The target is the macrolide-specific efflux protein MacA from Salmonella enterica I.

Target sequence: MLIIPLAALGEPVGGNRYKVALLRNGEKREREVVIGERNDTDVEVVKGLEAGDEVIIGESRPGATP

Starting nanobody, with both chains numbered sequentially: DVQLVESGGGLVHPGGSLRLSCAASGRTSSLYAVGWFRQAPGKDREFVAAINLVSGIRYYADSVQGRFTISRDNDKNSVYLQMNSLKPEDTAVYYCAASRSPDAVYEPEAYDYWGRGTQVTVSS

Predicted complex (target, then binder):
């Protein structure tokens, strides 16, 4: 079960889907994740991330939506 | 208890590289995360990078992504921060921190143990 900070979630896509900024071979890329349970600081990721992934927090997108 | 000792700081010209080490000792099997934070004079402590020791997921602040890489020793006694393409704005005291909880790894308040810090100065 993978848990990441809420701050790592980017734009909502709809439903329980969000964009997350990742690094692949040193290059920033966006990937769609499906989230599950959450609390005030962290959220479960059901699909879209794997152990060992590199996640960017505080991506350059302005904080347009909570 | 857990003790953290940072090393590898120093003075470097812009564009240079440094590798910071964080050596952990004591009851390290209880740790879930190790993170690096930095504090420049007159500023609040800022998140730099972290690694979740259980999932292996690594986290980077946007300001350092692509330039800094966090890694760990397979024995989990040490965590490293490779800093490339250093800029004057990277000048700060860098702190290693460790947490017994998987919560909010980008927040200083999530960390239970702190090193004394190591100075990194990037200057022409």
């Amino acid at each position: 079960m993978l848990i990441i900070p809420l701050a790592a979630l980017g734009e909502p896509v709809g439903g329980n889907r969000y964009k997350v900024a990742l690094l692949r071979n040193g290059e920033k890329r966006e990937r769609e994740v499906v989230i599950g349970e959450r609390n005030d600081t962290d959220v479960e990721v059901v699909k879209g991330l794997e152990a060992g992934d590199e996640v960017i927090i505080g991506e350059s997108r302005p904080g347009a939506t909570p | 208890d857990v003790q953290l000792v940072e090393s590898g700081g120093g003075l470097v010209h812009p564009g240079g590289s440094l590798r910071l080490s964080c050596a952990a000792s004591g009851r390290t099997s209880s740790l879930y995360a190790v993170g690096w934070f930095r504090q420049a004079p007159g500023k609040d402590r800022e998140f730099v990078a972290a690694i979740n020791l259980v999932s292996g997921i690594r986290y980077y602040a946007d300001s350092v992504q692509g330039r800094f890489t966090i890694s760990r020793d397979n024995d989990k006694n040490s965590v490293y921060l490779q800093m490339n393409s250093l800029k004057p704005e990277d000048t700060a005291v860098y702190y290693c921190a460790a947490s017994r909880s998987p919560d909010a790894v980008y927040e200083p308040e999530a960390y239970d143990y702190w090193g004394r810090g190591t100075q990194v100065t990037v200057s022409s």

Every structure and every verdict on binding here comes from computation, not experiment.

## Design 1: S55G

We begin in the binder's CDR2 with S55G, which is predicted to impair binding severely. Serine 55 makes a backbone hydrogen bond with target G52, whereas the glycine variant has no reliable pose. Glycine could form the same bond, so added loop flexibility may be the problem.

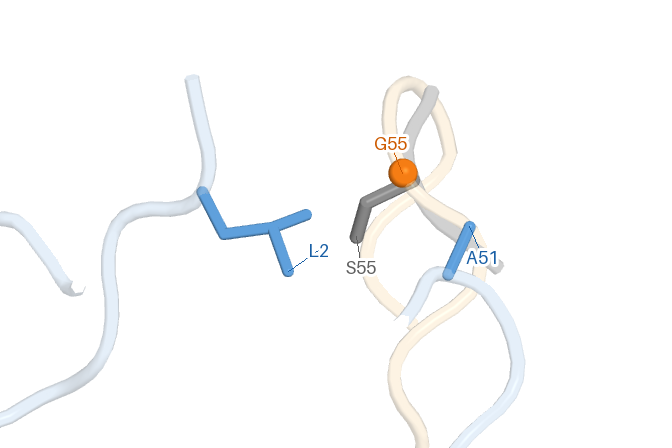
S55G beside target L2 and A51, with the old side chain in gray, the new one in orange and target residues in blue. These views use one predicted model apiece and draw its polar contacts as dashes; only those that persist from model to model count as bonds in the text.

## Design 2: S55L and Y59V

Combining S55L with Y59V, also in CDR2, comes out far behind in the prediction. Besides the S55 backbone bond, the incumbent uses Y59 to hydrogen-bond to the backbone of target I3 and lie against I4, P5, V55 and I57. The variant cannot be placed confidently, and we cannot separate the two edits.

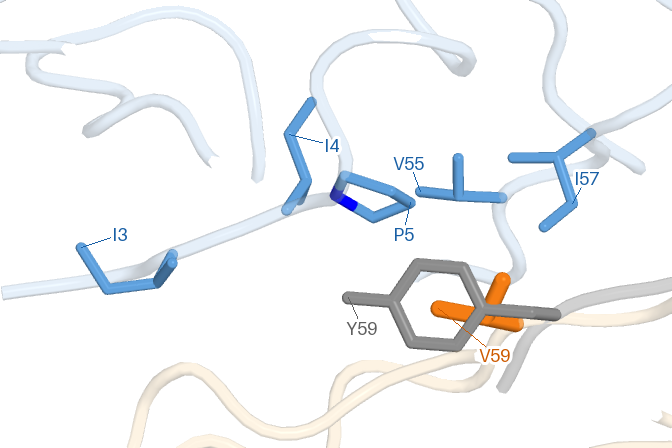
Y59V with target I3, I4, P5, V55 and I57.

## Design 3: Y106D

Moving to CDR3, Y106D is predicted to improve binding. The tyrosine rests against target P5, A7 and I57. Aspartate keeps only P5, which the binder's V105 now meets too. Perhaps the shorter side chain lets the loop settle differently. This design becomes the incumbent.

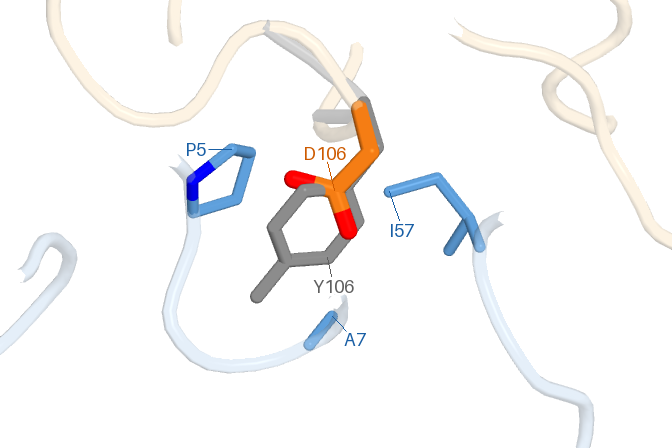
Y106D with target P5, A7 and I57.

## Design 4: I57V and Y59V

With I57V and Y59V in CDR2, the modelled interface deteriorates sharply. The binder's I57 touches target L2 and V55, and Y59 covers the neighbouring hydrophobic patch. With both shortened, no dependable pose emerges. Lost nonpolar contact is a plausible cause, though neither edit is isolated.

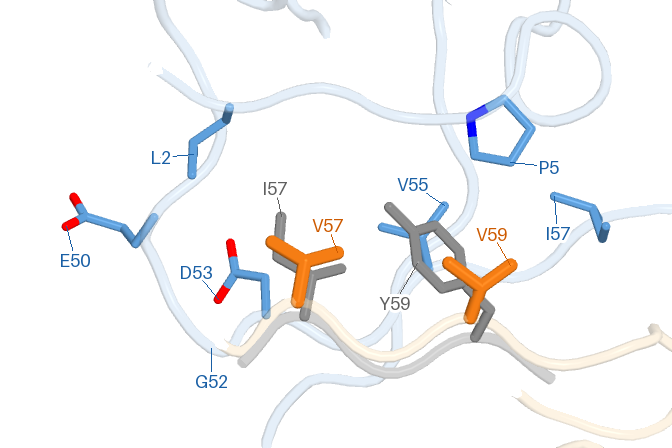
I57V and Y59V with target L2, P5, D53, V55 and I57.

## Design 5: A104G

The CDR3 edit A104G comes out ahead in the prediction. Alanine touches target T41 and makes a backbone hydrogen bond to D42. Glycine gives up T41 but keeps the bond, which suggests that backbone fit matters more here than side-chain contact. We carry G104 forward alongside D106.

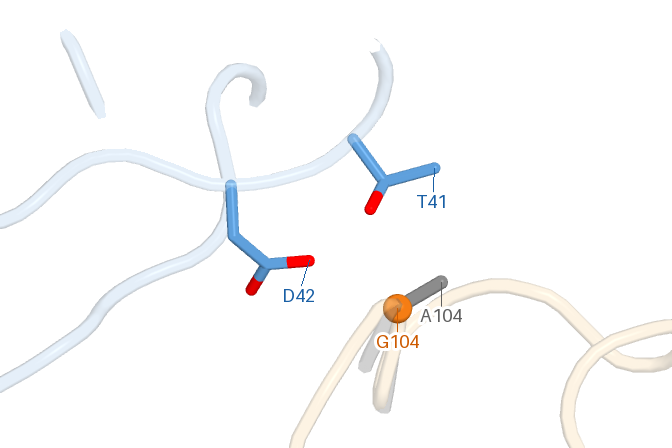
A104G with target T41 and D42.

## Design 6: S55D and R58T

Together, S55D and R58T in CDR2 are predicted to be strongly deleterious. R58 pairs its backbone with target D53 and V55 and forms a salt bridge with E54. The variant has no trustworthy pose. Removing a positive charge and adding a negative one near this acidic stretch could both contribute.

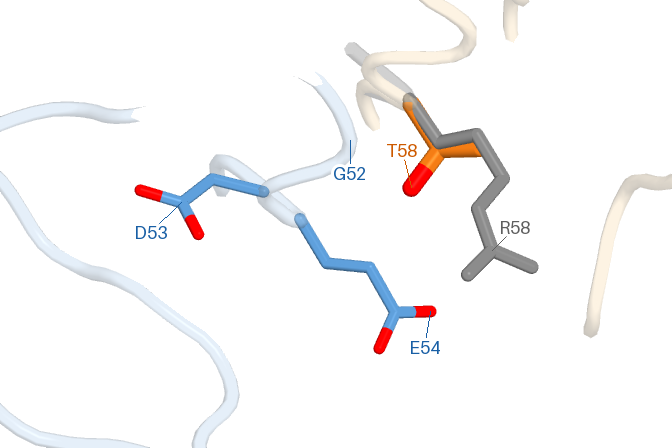
R58T laid onto the incumbent's pose, with target G52, D53 and E54.

## Design 7: R58Y

R58Y alone is predicted to impair binding. Tyrosine preserves the backbone pairing and lies against target G52 and E54, but the salt bridge is gone. The backbone bond to G52 also shifts from the binder's S55 to G56. The likely lesson is that E54 prefers a positive partner.

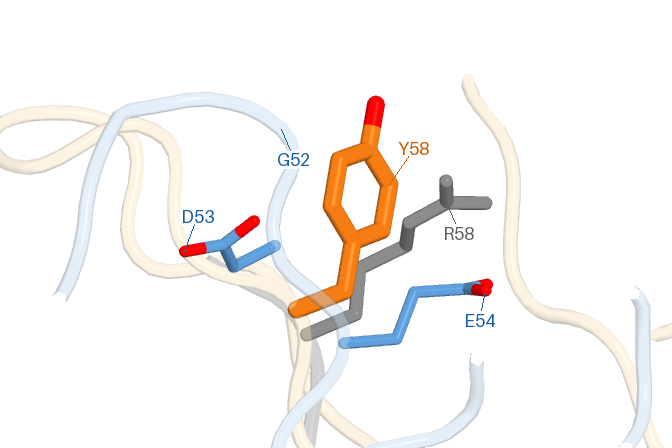
R58Y with target G52, D53 and E54.

## Design 8: G56L and P102N

Pairing G56L in CDR2 with P102N in CDR3 puts this design behind in the prediction. Position 56 only grazes target G52 and D53, before and after, while position 102 trades a faint contact with D42 for one with I3. These contacts do not explain the loss.

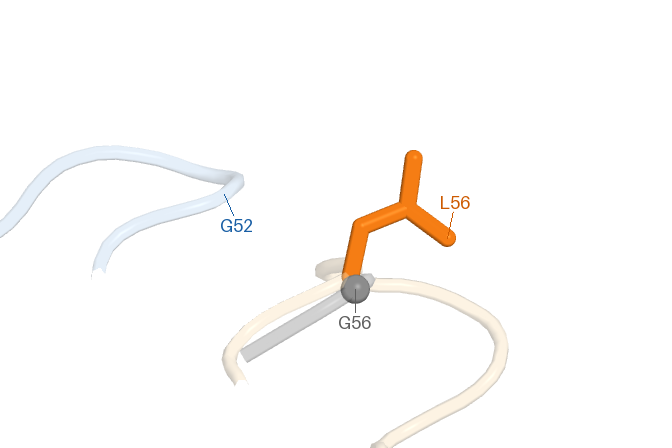
G56L with target G52.

## Design 9: D103L and E107R

With D103L and E107R in CDR3, the modelled interface improves. D103 hydrogen-bonds to target N39 but sits close to the like-charged D42. Leucine gives up that bond and rests against I3 and D42. At 107, arginine makes real contact with T41, which glutamate only brushes. Removing acids near an acidic surface probably helps, though the credit is shared. Both edits join the incumbent.

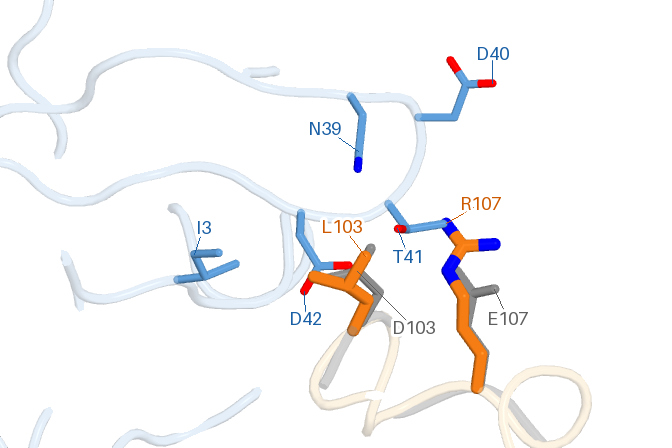
D103L and E107R with target I3, N39, D40, T41 and D42.

## Design 10: S55G

On the updated incumbent, S55G again falls far behind in the prediction. This time the backbone bond to target G52 visibly survives, while the binder's I57 loses contact with target V55. That small change hardly explains so large a drop, but it fits the idea that serine steadies the loop.

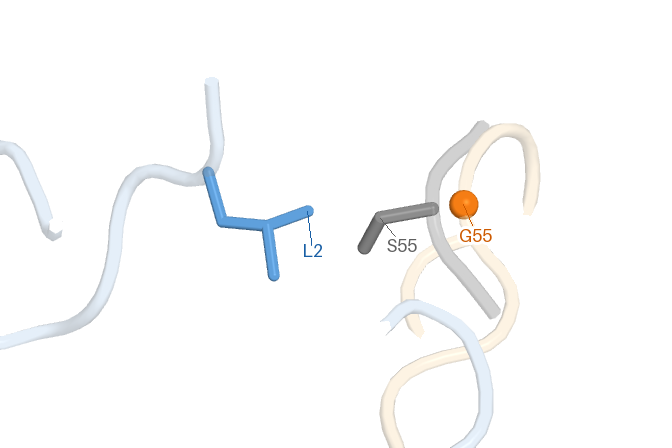
S55G with target L2.

## Design 11: G104Y

G104Y is predicted to impair binding heavily. Tyrosine keeps the backbone bond to target D42 and gains contact with T41. However, the binder's L103 leaves target I3, R107 leaves T41, and I57 leaves V55. With glycine ahead of both alanine and tyrosine, bulk here seems to displace other contacts.

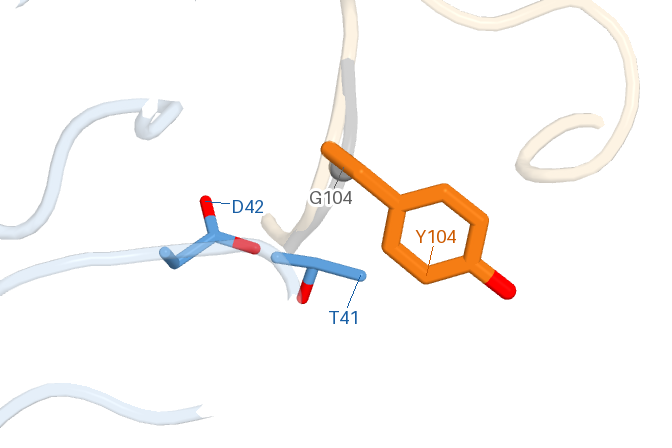
G104Y with target T41 and D42.

## Design 12: G56R and R107Y

G56R with R107Y is predicted to be roughly neutral. Arginine at 56 stays peripheral, skimming target A51 as well as G52 and D53, and tyrosine at 107 takes over the T41 contact. Unless the edits offset each other, 107 does not need a positive charge. The incumbent stays.

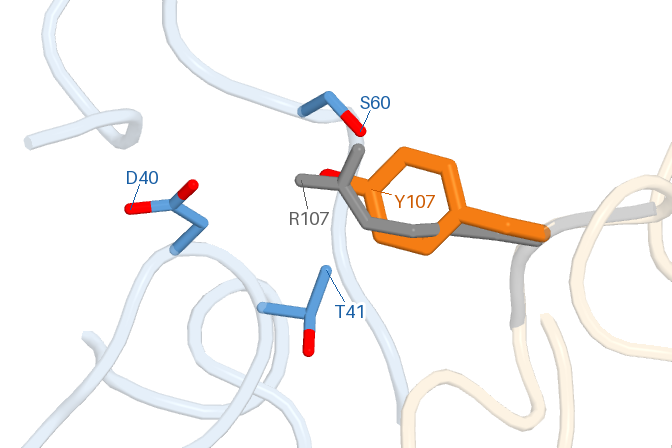
R107Y with target D40, T41 and S60.

## Design 13: Y59V

Y59V by itself leaves the modelled interface about level. Valine retains target P5 but loses the I3 hydrogen bond and the contacts with I4, V55 and I57, while the binder's I57 moves from target V55 to D53. The contacts do not explain this tolerance. The earlier losses involving Y59V may reflect its partner edits or the different CDR3. We keep tyrosine.

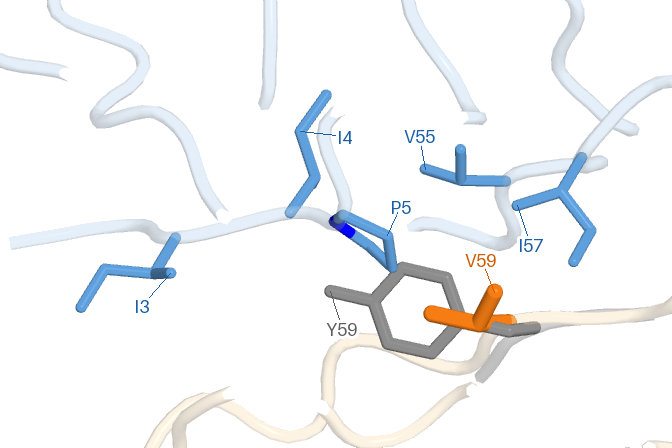
Y59V with target I3, I4, P5, V55 and I57.

## Design 14: S55K and D106L

The modelled interface deteriorates greatly with S55K and D106L. Lysine keeps the backbone bond to target G52 and reaches L2, and leucine adds target I57 to the P5 contact. Meanwhile, the binder's I57 loses V55. The added contacts do not translate into a better prediction, and either edit could be responsible.

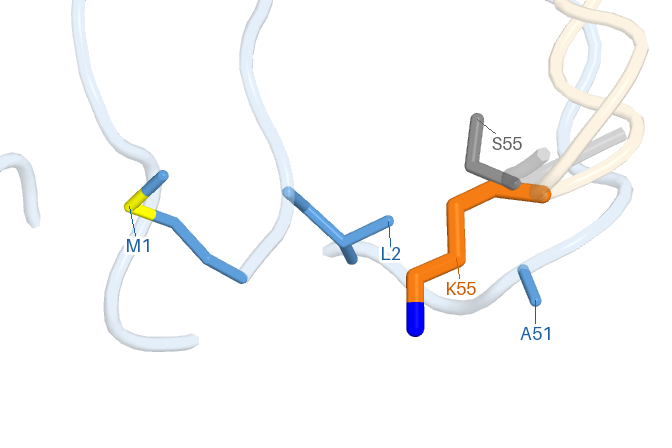
S55K with target M1, L2 and A51.

## Design 15: Y59R

Y59R is predicted to be highly deleterious. Tyrosine lies among target I4, P5, V55 and I57, and with arginine no convincing pose is found. Since valine is tolerated on this same incumbent, the likely trouble is putting a charge into a hydrophobic patch.

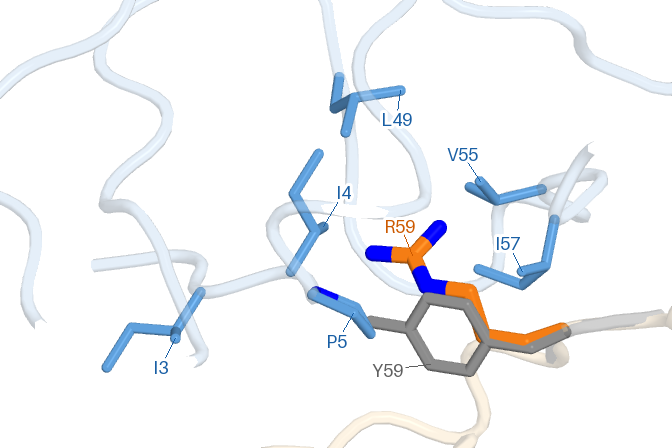
Y59R laid onto the incumbent's pose, with target I3, I4, P5, L49, V55 and I57.

## Design 16: S55A and L103R

S55A with L103R comes out behind in the prediction. Alanine loses the backbone bond to target G52 and only brushes L2 and A51, and the binder's I57 loses V55. Arginine touches I3 and D42 as leucine does, without forming a salt bridge. The contact losses lie in CDR2, but neither edit is tested alone.

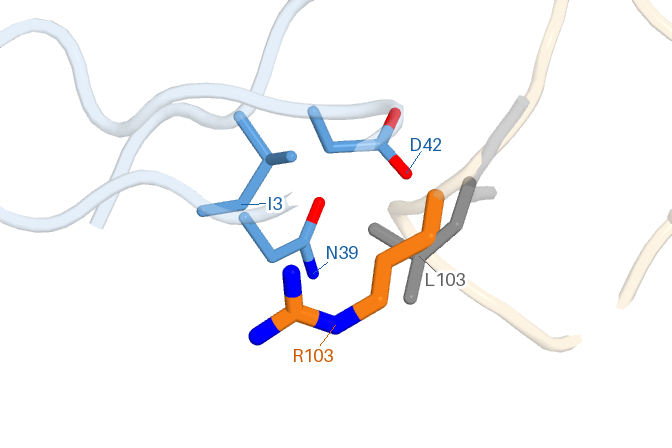
L103R with target I3, N39 and D42.

## Design 17: D106G

D106G is predicted to impair binding by a wide margin. Aspartate rests on target P5, whereas glycine loses it and merely grazes target I57. The binder's own I57 swaps target V55 for L49. Since aspartate also beats tyrosine, a compact side chain that still reaches P5 may suit this position.

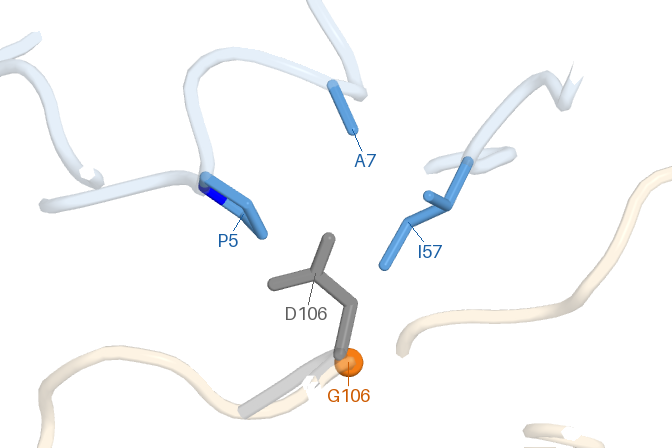
D106G with target P5, A7 and I57.

## What the predictions favor

The best design overall is design 9, which carries D103L, A104G, Y106D and E107R. It has a confidently modelled interface and comes out far ahead of the starting nanobody in the prediction.

Final sequence: DVQLVESGGGLVHPGGSLRLSCAASGRTSSLYAVGWFRQAPGKDREFVAAINLVSGIRYYADSVQGRFTISRDNDKNSVYLQMNSLKPEDTAVYYCAASRSPLGVDRPEAYDYWGRGTQVTVSS

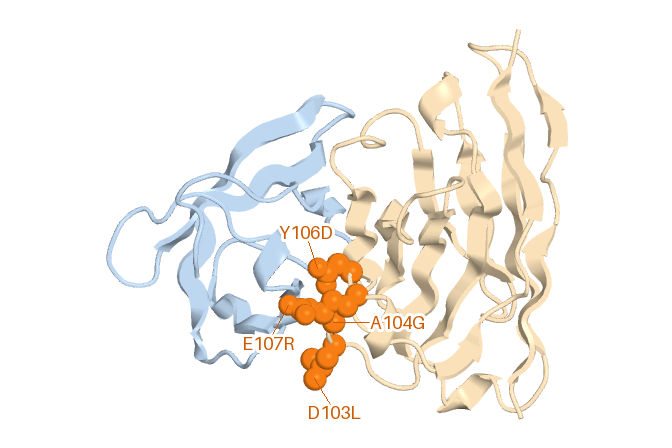
The final complex, with the target in pale blue, the binder in pale orange and the side chains that differ from the start as orange spheres.

The predictions favor keeping the backbone pairing of CDR2 and the adjoining framework with the target's G52 to I57 stretch. On the binder, that means serine at 55, a positive side chain at 58 for target E54, and nonpolar surface at 57 and 59, where tyrosine or valine serves at 59. The framework contacts remain untested by edits: F47 meets target I57, Y60 meets L23 and E54, D62 forms a salt bridge with K28, and Q65 meets I56.

In CDR3, the predictions favor glycine at 104 for its backbone bond to target D42, and aspartate at 106 against P5. They also favor replacing the acids at 103 and 107 together, with leucine against target I3 and D42 and a large side chain against T41. They count against replacing S55, losing the E54 salt bridge, placing arginine at 59, adding bulk at 104 or stripping the side chain from 106.